The target is an Mth938-like domain-containing protein from Profftella. The site in question is a hydrophobic patch formed by strands and a helix, bordered by acidic side chains and polar loops.

Target sequence: MELKKIINTKHQTIVAYTNYGVKFRNGIFYTKSFLVSPEIDPIFWSINKYNFLTKKDFIHISKFNPSVVILGTGNIQHFIHPKLTYILTQKNIGIECMNNQAACRTYNILVSDDIKAMLALILD

The starting binder was a 116-residue nanobody: QVQLVESGGGLVRTGGSLRLSCAASGSVYGYLRFKWYRQAPGLQREWIATIDNRGNTKYASSVEGRFTGSRENEETVYLYLNNLEPEDTAVYYCEVFVLSTLGSYWGQGTQVTVSS

Co-folded model of the target and the binder:
Amino acid sequence: MELKKIINTKHQTIVAYTNYGVKFRNGIFYTKSFLVSPEIDPIFWSINKYNFLTKKDFIHISKFNPSVVILGTGNIQHFIHPKLTYILTQKNIGIECMNNQAACRTYNILVSDDIKAMLALILD
Amino acid sequence: QVQLVESGGGLVRTGGSLRLSCAASGSVYGYLRFKWYRQAPGLQREWIATIDNRGNTKYASSVEGRFTGSRENEETVYLYLNNLEPEDTAVYYCEVFVLSTLGSYWGQGTQVTVSS
Repeated sequence: MELKKIINTKHQTIVAYTNYGVKFRNGIFYTKSFLVSPEIDPIFWSINKYNFLTKKDFIHISKFNPSVVILGTGNIQHFIHPKLTYILTQKNIGIECMNNQAACRTYNILVSDDIKAMLALILD
Repeated sequence: QVQLVESGGGLVRTGGSLRLSCAASGSVYGYLRFKWYRQAPGLQREWIATIDNRGNTKYASSVEGRFTGSRENEETVYLYLNNLEPEDTAVYYCEVFVLSTLGSYWGQGTQVTVSS
């Protein structure tokens, strides 16, 4: 629905992270994992636990050509083996893994500074 | 900490060219993007170019077509100033955003003076 998109706000940022979802500045609330960047609305992402990540997920993410990927791995930070994220390194795309609350905060900071960041948030 | 050093400014005649450089150093990682600004006497600082860590560039309309930014490596960017006009006279500043500190850092600027 085009009207739901709410065109436009250049600074679509996260205003709340809760145990069951994430609320954006435009009021929309997401309870499932998603990918988002300043230029796109949140895209559904089927991953619901960090250990189900594969190289294909990072290949898909790389096609958006972000400057950096902020990966929220759940309520606590989990290690992601570099062999999964290698495609990002090859393209000079930064990647940082952290817990979801930190990921949302970091994403907001990056967007505020005109960084083409992508937030990949895993919600279980 | 992060230090930025701009260089390459100077006096040049109308129609001339200069290459500015900006070099970052420090025990950090993730120089995500560089920006160039300029400030003429009595005016507000004006954004003129952005160069990200993938080499993508954006320019203010006032300089597009005449100025070209490029990235030499992770720590160094250039700004090529072509077809210079007296109104391009300003101090040119570089700014970088660093992922590992989540902060931005500024150089002290380099003076460009364009004479008729």

All structures and binding outcomes here were computed, and none has been tested in an experiment. Residues are numbered sequentially along each chain, without an antibody numbering scheme.

## Conservative swaps in CDR1

The first mutant was Leu32→Ile/Lys35→Arg. The binder's Leu32 rested against target Val68 and Ile115, while Lys35 formed a salt bridge with target Asp114. Checked in silico, the pair looked like an upgrade, and both mutations were kept.

Ile32 retained only the Ile115 contact, and Arg35 preserved the bridge. Arginine's broader charged group may suit Asp114, but the contacts alone did not explain the gain.

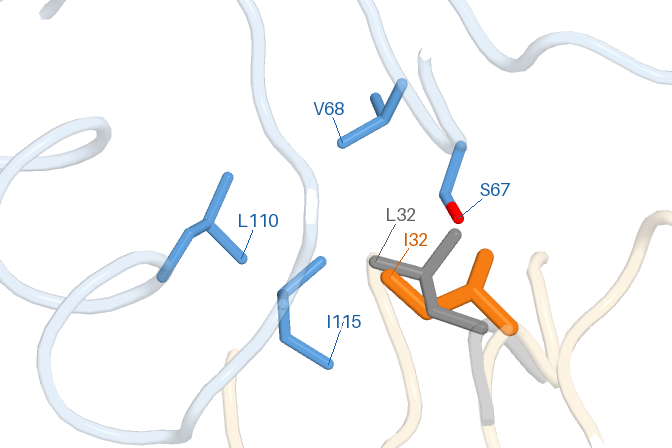
Leu32→Ile near target Val68, Leu110 and Ile115, with the old side chain gray, the new one orange and target residues blue. Here and below, any dashes link polar atoms that lie close in one sampled model; a bond that most other predictions lack is treated as absent in the text.

## Smaller, polar side chains

Tyr29→Asp/Leu99→Ser changed CDR1 and CDR3. Tyr29 hydrogen-bonded to target Glu96, and Leu99 lay against target Val68, Glu96 and Leu110. Given these mutations, the binder was expected to fall far short of the best design so far.

Ser99 hydrogen-bonded to Glu96 but gave up the hydrophobic contacts. Asp29 made no lasting contact, possibly repelled by Glu96, and the binder's Arg35 lost its bridge.

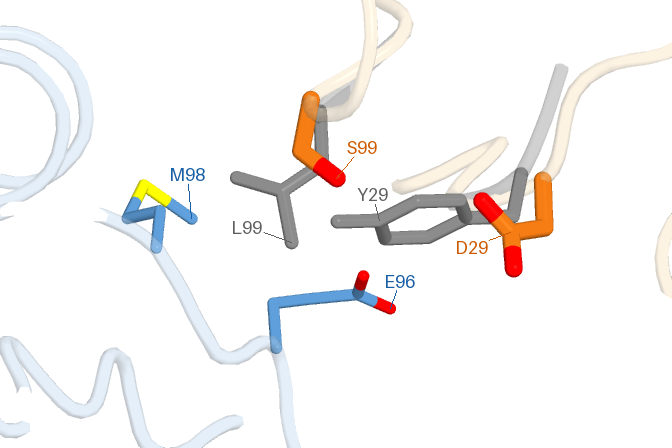
Leu99→Ser/Tyr29→Asp near target Glu96 and Met98, with the old binder overlaid on the new pose.

## Two aromatics and a serine

In Tyr29→His/Phe97→Ser/Ser104→Asp, the partner of target Glu96 changed along with two CDR3 residues. Phe97 sat on target Leu110, Asp113 and Ile115, while Ser104 grazed Asp113. This binder was predicted to underperform the best design so far by a wide margin.

No reliable binding position emerged. Removing a packed ring and placing an acid beside Asp113 could both have contributed.

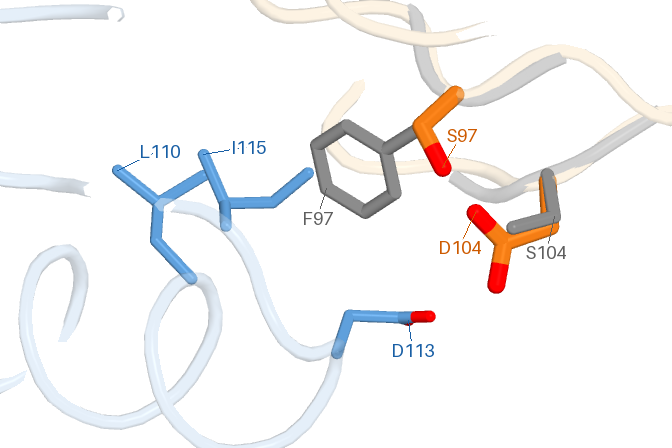
Phe97→Ser/Ser104→Asp near target Leu110, Asp113 and Ile115, with the mutant overlaid on the earlier design's pose.

## The CDR3 leucines

Arg35→Lys/Leu99→Tyr/Leu102→Arg altered the bridge to target Asp114 and both CDR3 leucines. Leu99 covered the hydrophobic patch, and Leu102 touched Thr106, Ile109 and Leu110 on the target's helix. When these were applied, binding was predicted to weaken sharply.

The mutant could not be placed with confidence. A hydroxyl and a charge may be costly to bury against this largely nonpolar surface.

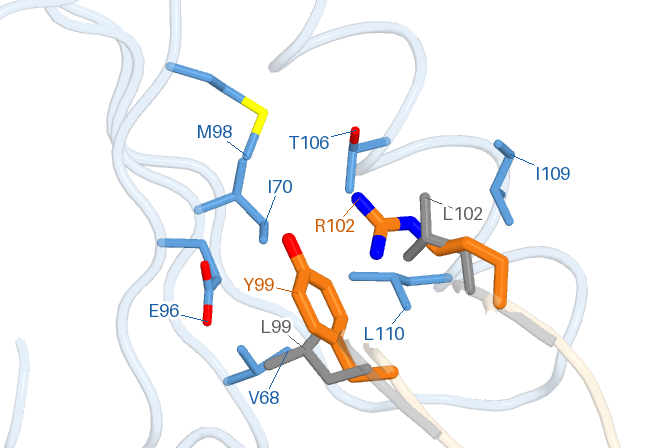
Leu99→Tyr/Leu102→Arg near target Val68, Glu96, Thr106, Ile109 and Leu110.

## Around the target's Asp113

Next came Arg33→His/Lys58→Thr/Phe97→Trp. In CDR1, Arg33 held target Asp113 through a salt bridge and a backbone hydrogen bond. Phe97 touched the same residue, while CDR2's Lys58 had no stable partner. When it came to this trio, modeled binding got much worse.

His33 kept only a contact with target Ile115, and Arg35 lost its bridge. Trp97 added a hydrogen bond to Asp113, apparently too little to replace the lost charge pairing.

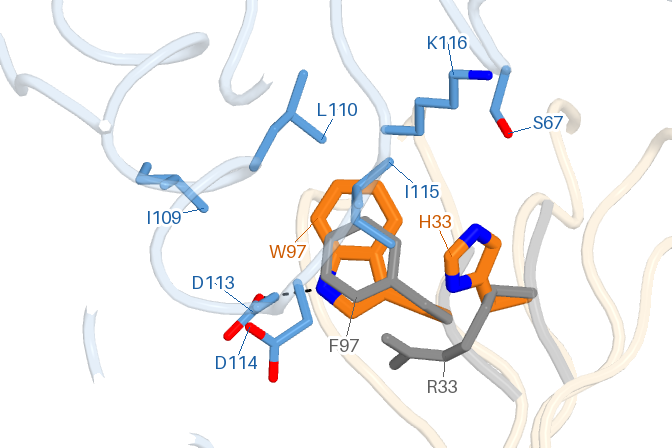
Phe97→Trp/Arg33→His near target Leu110, Asp113, Asp114 and Ile115.

## A ring and a charge in CDR3

Leu99→Phe/Ser104→Lys replaced the leucine on target Val68, Glu96 and Leu110, and the serine brushing target Asp113. In silico, this looked like an upgrade, and both mutations were carried forward.

Phe99 kept the leucine's contacts and reached target Ile70 and Thr106, while Lys104 formed a salt bridge with Asp113. Fuller packing, better charge matching or both could explain the gain.

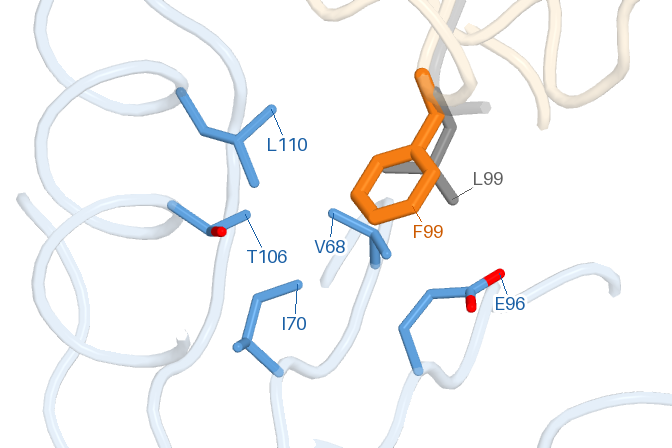
Leu99→Phe among target Val68, Ile70, Glu96, Thr106 and Leu110.

## An amide and a hydroxyl

Arg54→Asn/Phe97→Tyr paired a CDR2 change with a hydroxyl on the ring beside target Asp113. Arg54 lay along target Asn65, Asn92 and Ile93, hydrogen-bonding to Asn65 and the Lys91 backbone. Given this pair, the mutant was expected to bind far less well than the best design so far.

Asn54 kept only the Asn65 hydrogen bond, and Tyr97 gained one to Asp113. Lost loop packing or the cost of burying a hydroxyl may have outweighed that addition.

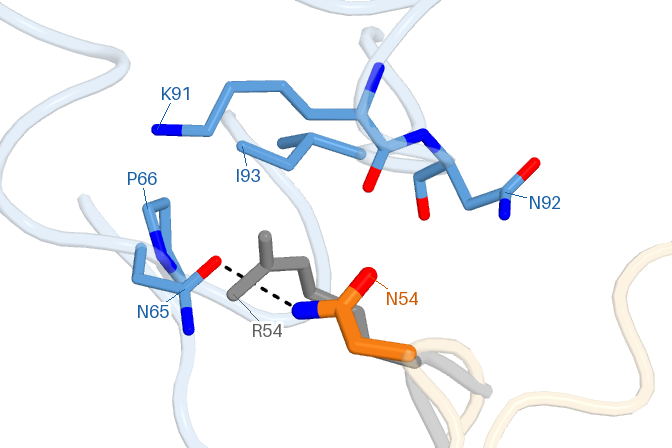
Arg54→Asn beside target Asn65, Lys91, Asn92 and Ile93.

## Histidine and tryptophan

Arg35→His/Phe99→Trp changed the partner of target Asp114 and the ring on the hydrophobic patch. The resulting binder was predicted to trail the best design so far badly.

His35 only skimmed target Asp113 and Asp114, and Trp99 lost target Val68. The shorter, mostly neutral histidine probably could not sustain the bridge, and the bulkier ring may have shifted the fit.

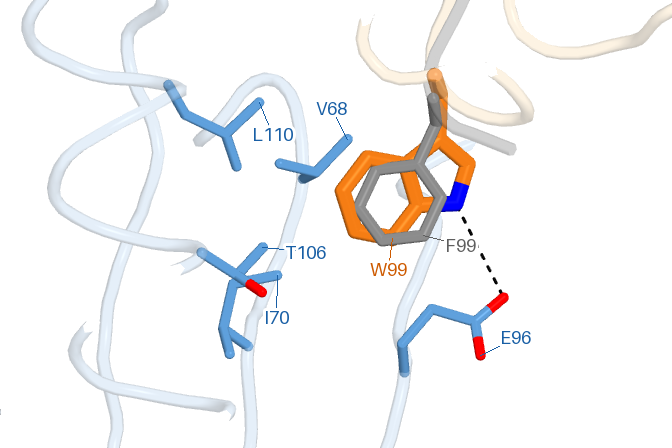
Phe99→Trp near target Val68, Ile70, Glu96, Thr106 and Leu110.

## Revisiting positions 99 and 104

Phe99→Leu/Lys104→Arg removed the ring reaching target Ile70 and Thr106 and swapped the lysine paired with target Asp113. When both were applied, predicted binding stayed about the same, so Phe99 and Lys104 remained.

Arg104 kept the bridge. Leu99 covered less surface, but the binder's Leu102 picked up target Thr106 and Leu110. This mutant differed from the first only at position 104, suggesting that a positive charge there helps even without Phe99.

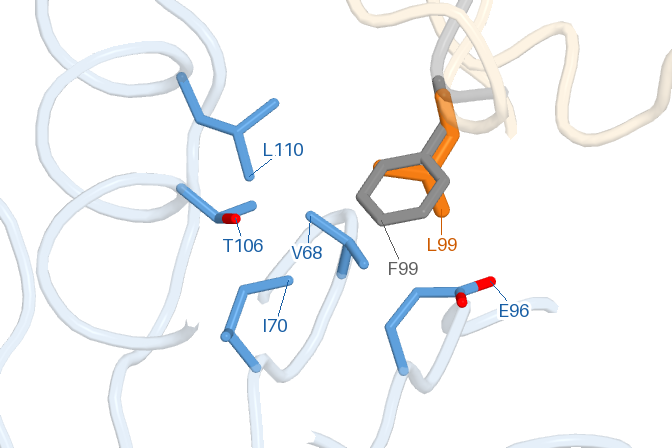
Phe99→Leu near target Val68, Ile70, Thr106 and Leu110.

## Rearranging charges

In Arg54→Leu/Asn56→Arg/Glu95→Gln, only Arg54 had been steadily engaged, lying on the target's loops near the like-charged Lys91. Asn56 sat in CDR2 and Glu95 in CDR3. As for modeled binding, it got better, and all three mutations were kept.

Leu54 preserved the packing on target Asn65, Asn92 and Ile93. Arg56 hydrogen-bonded to target Ser67 and the Asn65 backbone, despite the target's nearby Lys116, while Gln95 made no lasting contact. Less repulsion at Lys91 and the new hydrogen bonds plausibly both helped.

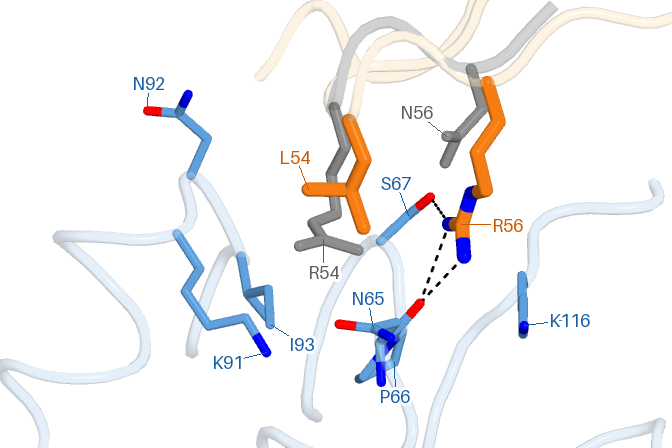
Arg54→Leu/Asn56→Arg near target Asn65, Ser67, Lys91, Ile93 and Lys116.

## Along the helix

Phe97→Tyr/Leu102→Val changed the ring on target Leu110, Asp113 and Ile115, and the leucine on target Ile109. Checked in silico, it looked like a major downgrade.

Tyr97 again hydrogen-bonded to Asp113, but Val102 scarcely reached Ile109, and binder residues 54, 99 and 104 each lost some packing. The extra bond seems to have come with a looser fit.

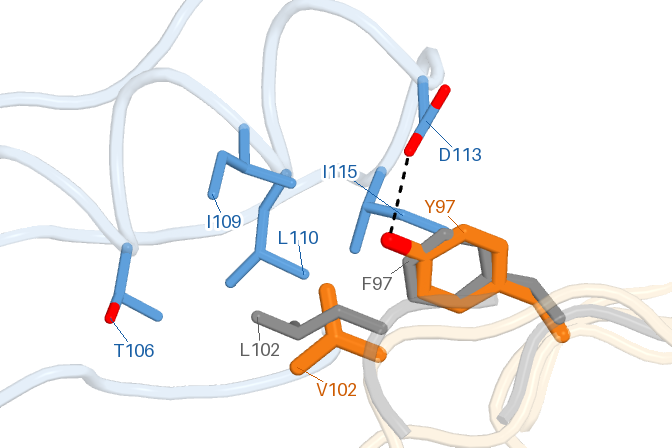
Phe97→Tyr/Leu102→Val near target Ile109, Leu110, Asp113 and Ile115.

## Glycine and glutamine

Ile32→Gly/Arg56→Gln replaced the side chain on target Ile115 and the one bonded to target Asn65 and Ser67. Given these changes, the mutant was expected to fall well below the best design so far.

Its placement was uncertain. Glycine removes packing and may loosen CDR1, while glutamine may lack arginine's reach.

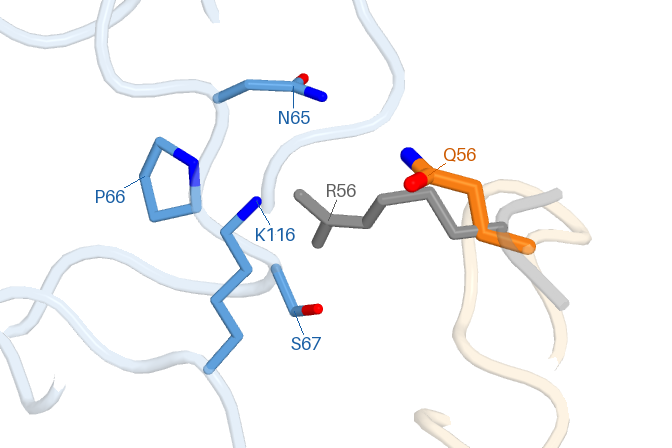
Arg56→Gln near target Asn65, Ser67 and Lys116.

## Across loops and patch

Leu54→Met/Arg56→Leu/Phe99→Tyr altered two residues touching target Asn65, plus the ring on the hydrophobic patch. This binder was predicted to greatly underperform the best design so far.

No convincing complex formed. Leucine cannot supply arginine's side-chain hydrogen bonds, and a hydroxyl at 99 may again have suited the patch poorly.

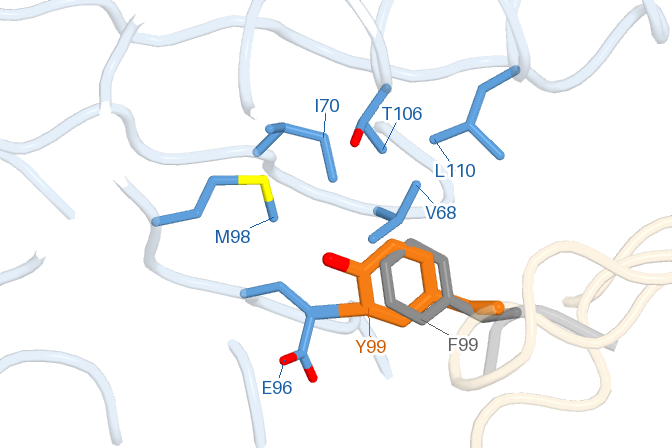
Phe99→Tyr near target Val68, Ile70, Glu96 and Leu110.

## Two starting residues restored

Arg35→Lys/Arg56→Asn reverted the arginine paired with target Asp114 and the one bonded to target Asn65 and Ser67. When both were applied, binding was expected to weaken greatly.

Neither replacement held a stable contact. Lysine had bridged to Asp114 in the starting design, so it can reach, but arginine may do so more dependably.

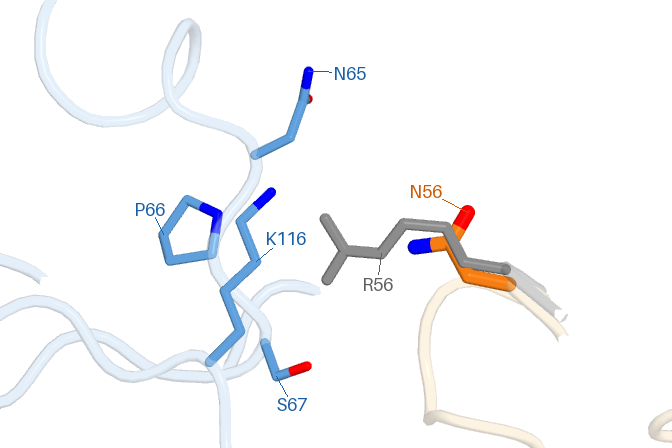
Arg56→Asn near target Asn65, Ser67 and Lys116.

## Serine, tryptophan and lysine

Arg35→Ser/Leu54→Trp/Arg56→Lys changed those same arginines and the leucine against target Asn65, Asn92 and Ile93. When it came to this combination, predicted binding got far worse.

The binder found no dependable position. Serine cannot form the Asp114 salt bridge, and tryptophan may have crowded the target's loops.

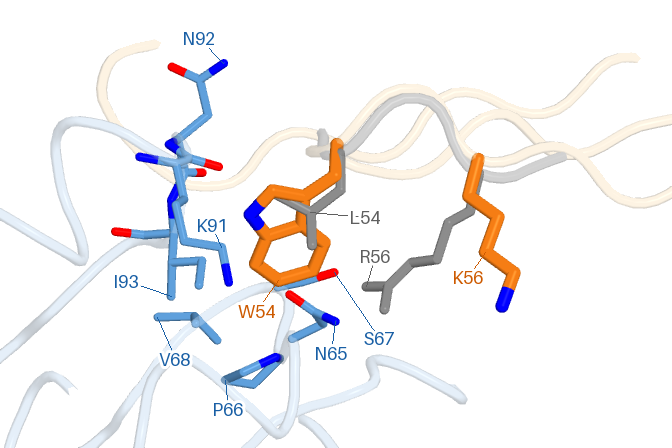
Leu54→Trp/Arg56→Lys near target Asn65, Ser67, Asn92 and Ile93, with the mutant overlaid on the earlier design's pose.

## Aromatics at 35 and 54

Arg35→Trp/Leu54→Tyr put rings in place of the partner of target Asp114 and the leucine on the target's loops. In silico, this looked like a steep downgrade.

The modeled complex was too uncertain to read contacts from. Lost charge and added bulk were both plausible causes.

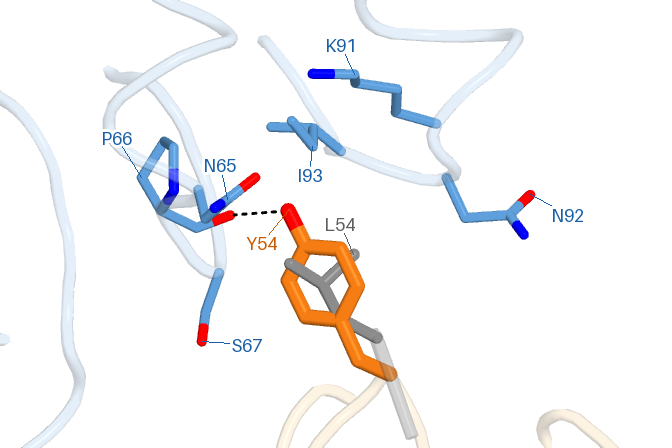
Leu54→Tyr near target Asn65, Asn92 and Ile93.

## Glutamine and phenylalanine

Arg35→Gln/Leu54→Phe again replaced the residues facing target Asp114 and target Asn65, Asn92 and Ile93. The binder with this pair was predicted to lag far behind the best design so far.

Gln35 had no lasting partner, Phe54 lost Asn92, and Phe99 lost target Thr106. The binder's Lys58 bridged to Asp114 instead, apparently without making up the difference.

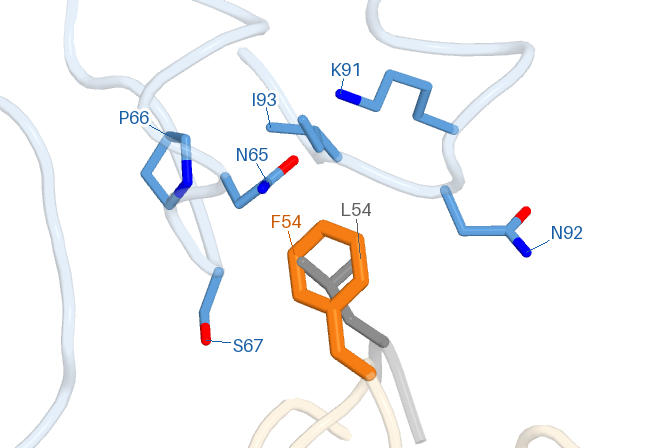
Leu54→Phe near target Asn65, Asn92 and Ile93.

## What this target wants

The best design overall carried Leu32→Ile/Lys35→Arg/Arg54→Leu/Asn56→Arg/Glu95→Gln/Leu99→Phe/Ser104→Lys. It was predicted to bind far better than the start, with a confidently modeled interface.

Final sequence: QVQLVESGGGLVRTGGSLRLSCAASGSVYGYIRFRWYRQAPGLQREWIATIDNLGRTKYASSVEGRFTGSRENEETVYLYLNNLEPEDTAVYYCQVFVFSTLGKYWGQGTQVTVSS

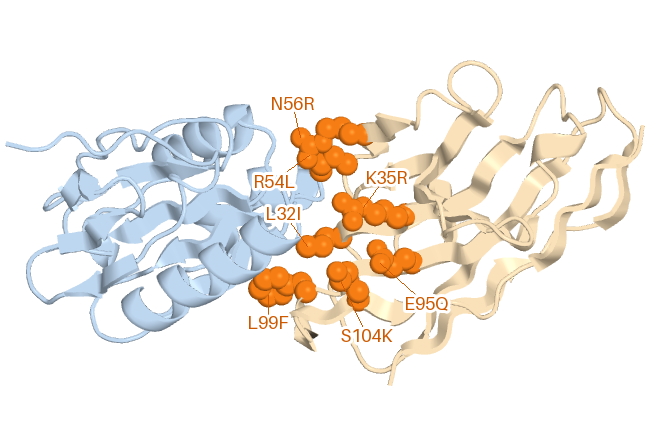
The final complex, with the target pale blue, the binder pale orange and side chains that differ from the start as orange spheres.

The predictions favor a hydrophobic center ringed by polar and positive groups, although mutations always came in combinations, so individual roles are inferred. At the center, the binder's Ile32 and Phe97 cover target Ile115, Leu102 meets target Ile109, and phenylalanine or leucine at 99 covers target Val68 and Leu110.

Along the acidic edge, the favored binder residues are Arg33 and either lysine or arginine at 104 for target Asp113, and Arg35 for target Asp114. Tyr29 supplies a hydrogen bond to target Glu96. In CDR2, Leu54 provides moderately sized, uncharged packing, while Asn53 and Arg56 hydrogen-bond to target Ser67 and the nearby loop backbones.

The predictions argue against removing those arginines, placing acids opposite the target's acids, shrinking the side chains at 32, 97 or 102, or putting aromatic rings at 54. They also discourage serine, tyrosine and tryptophan at 97 or 99: every mutant carrying one was predicted to bind far worse, even when it gained a hydrogen bond.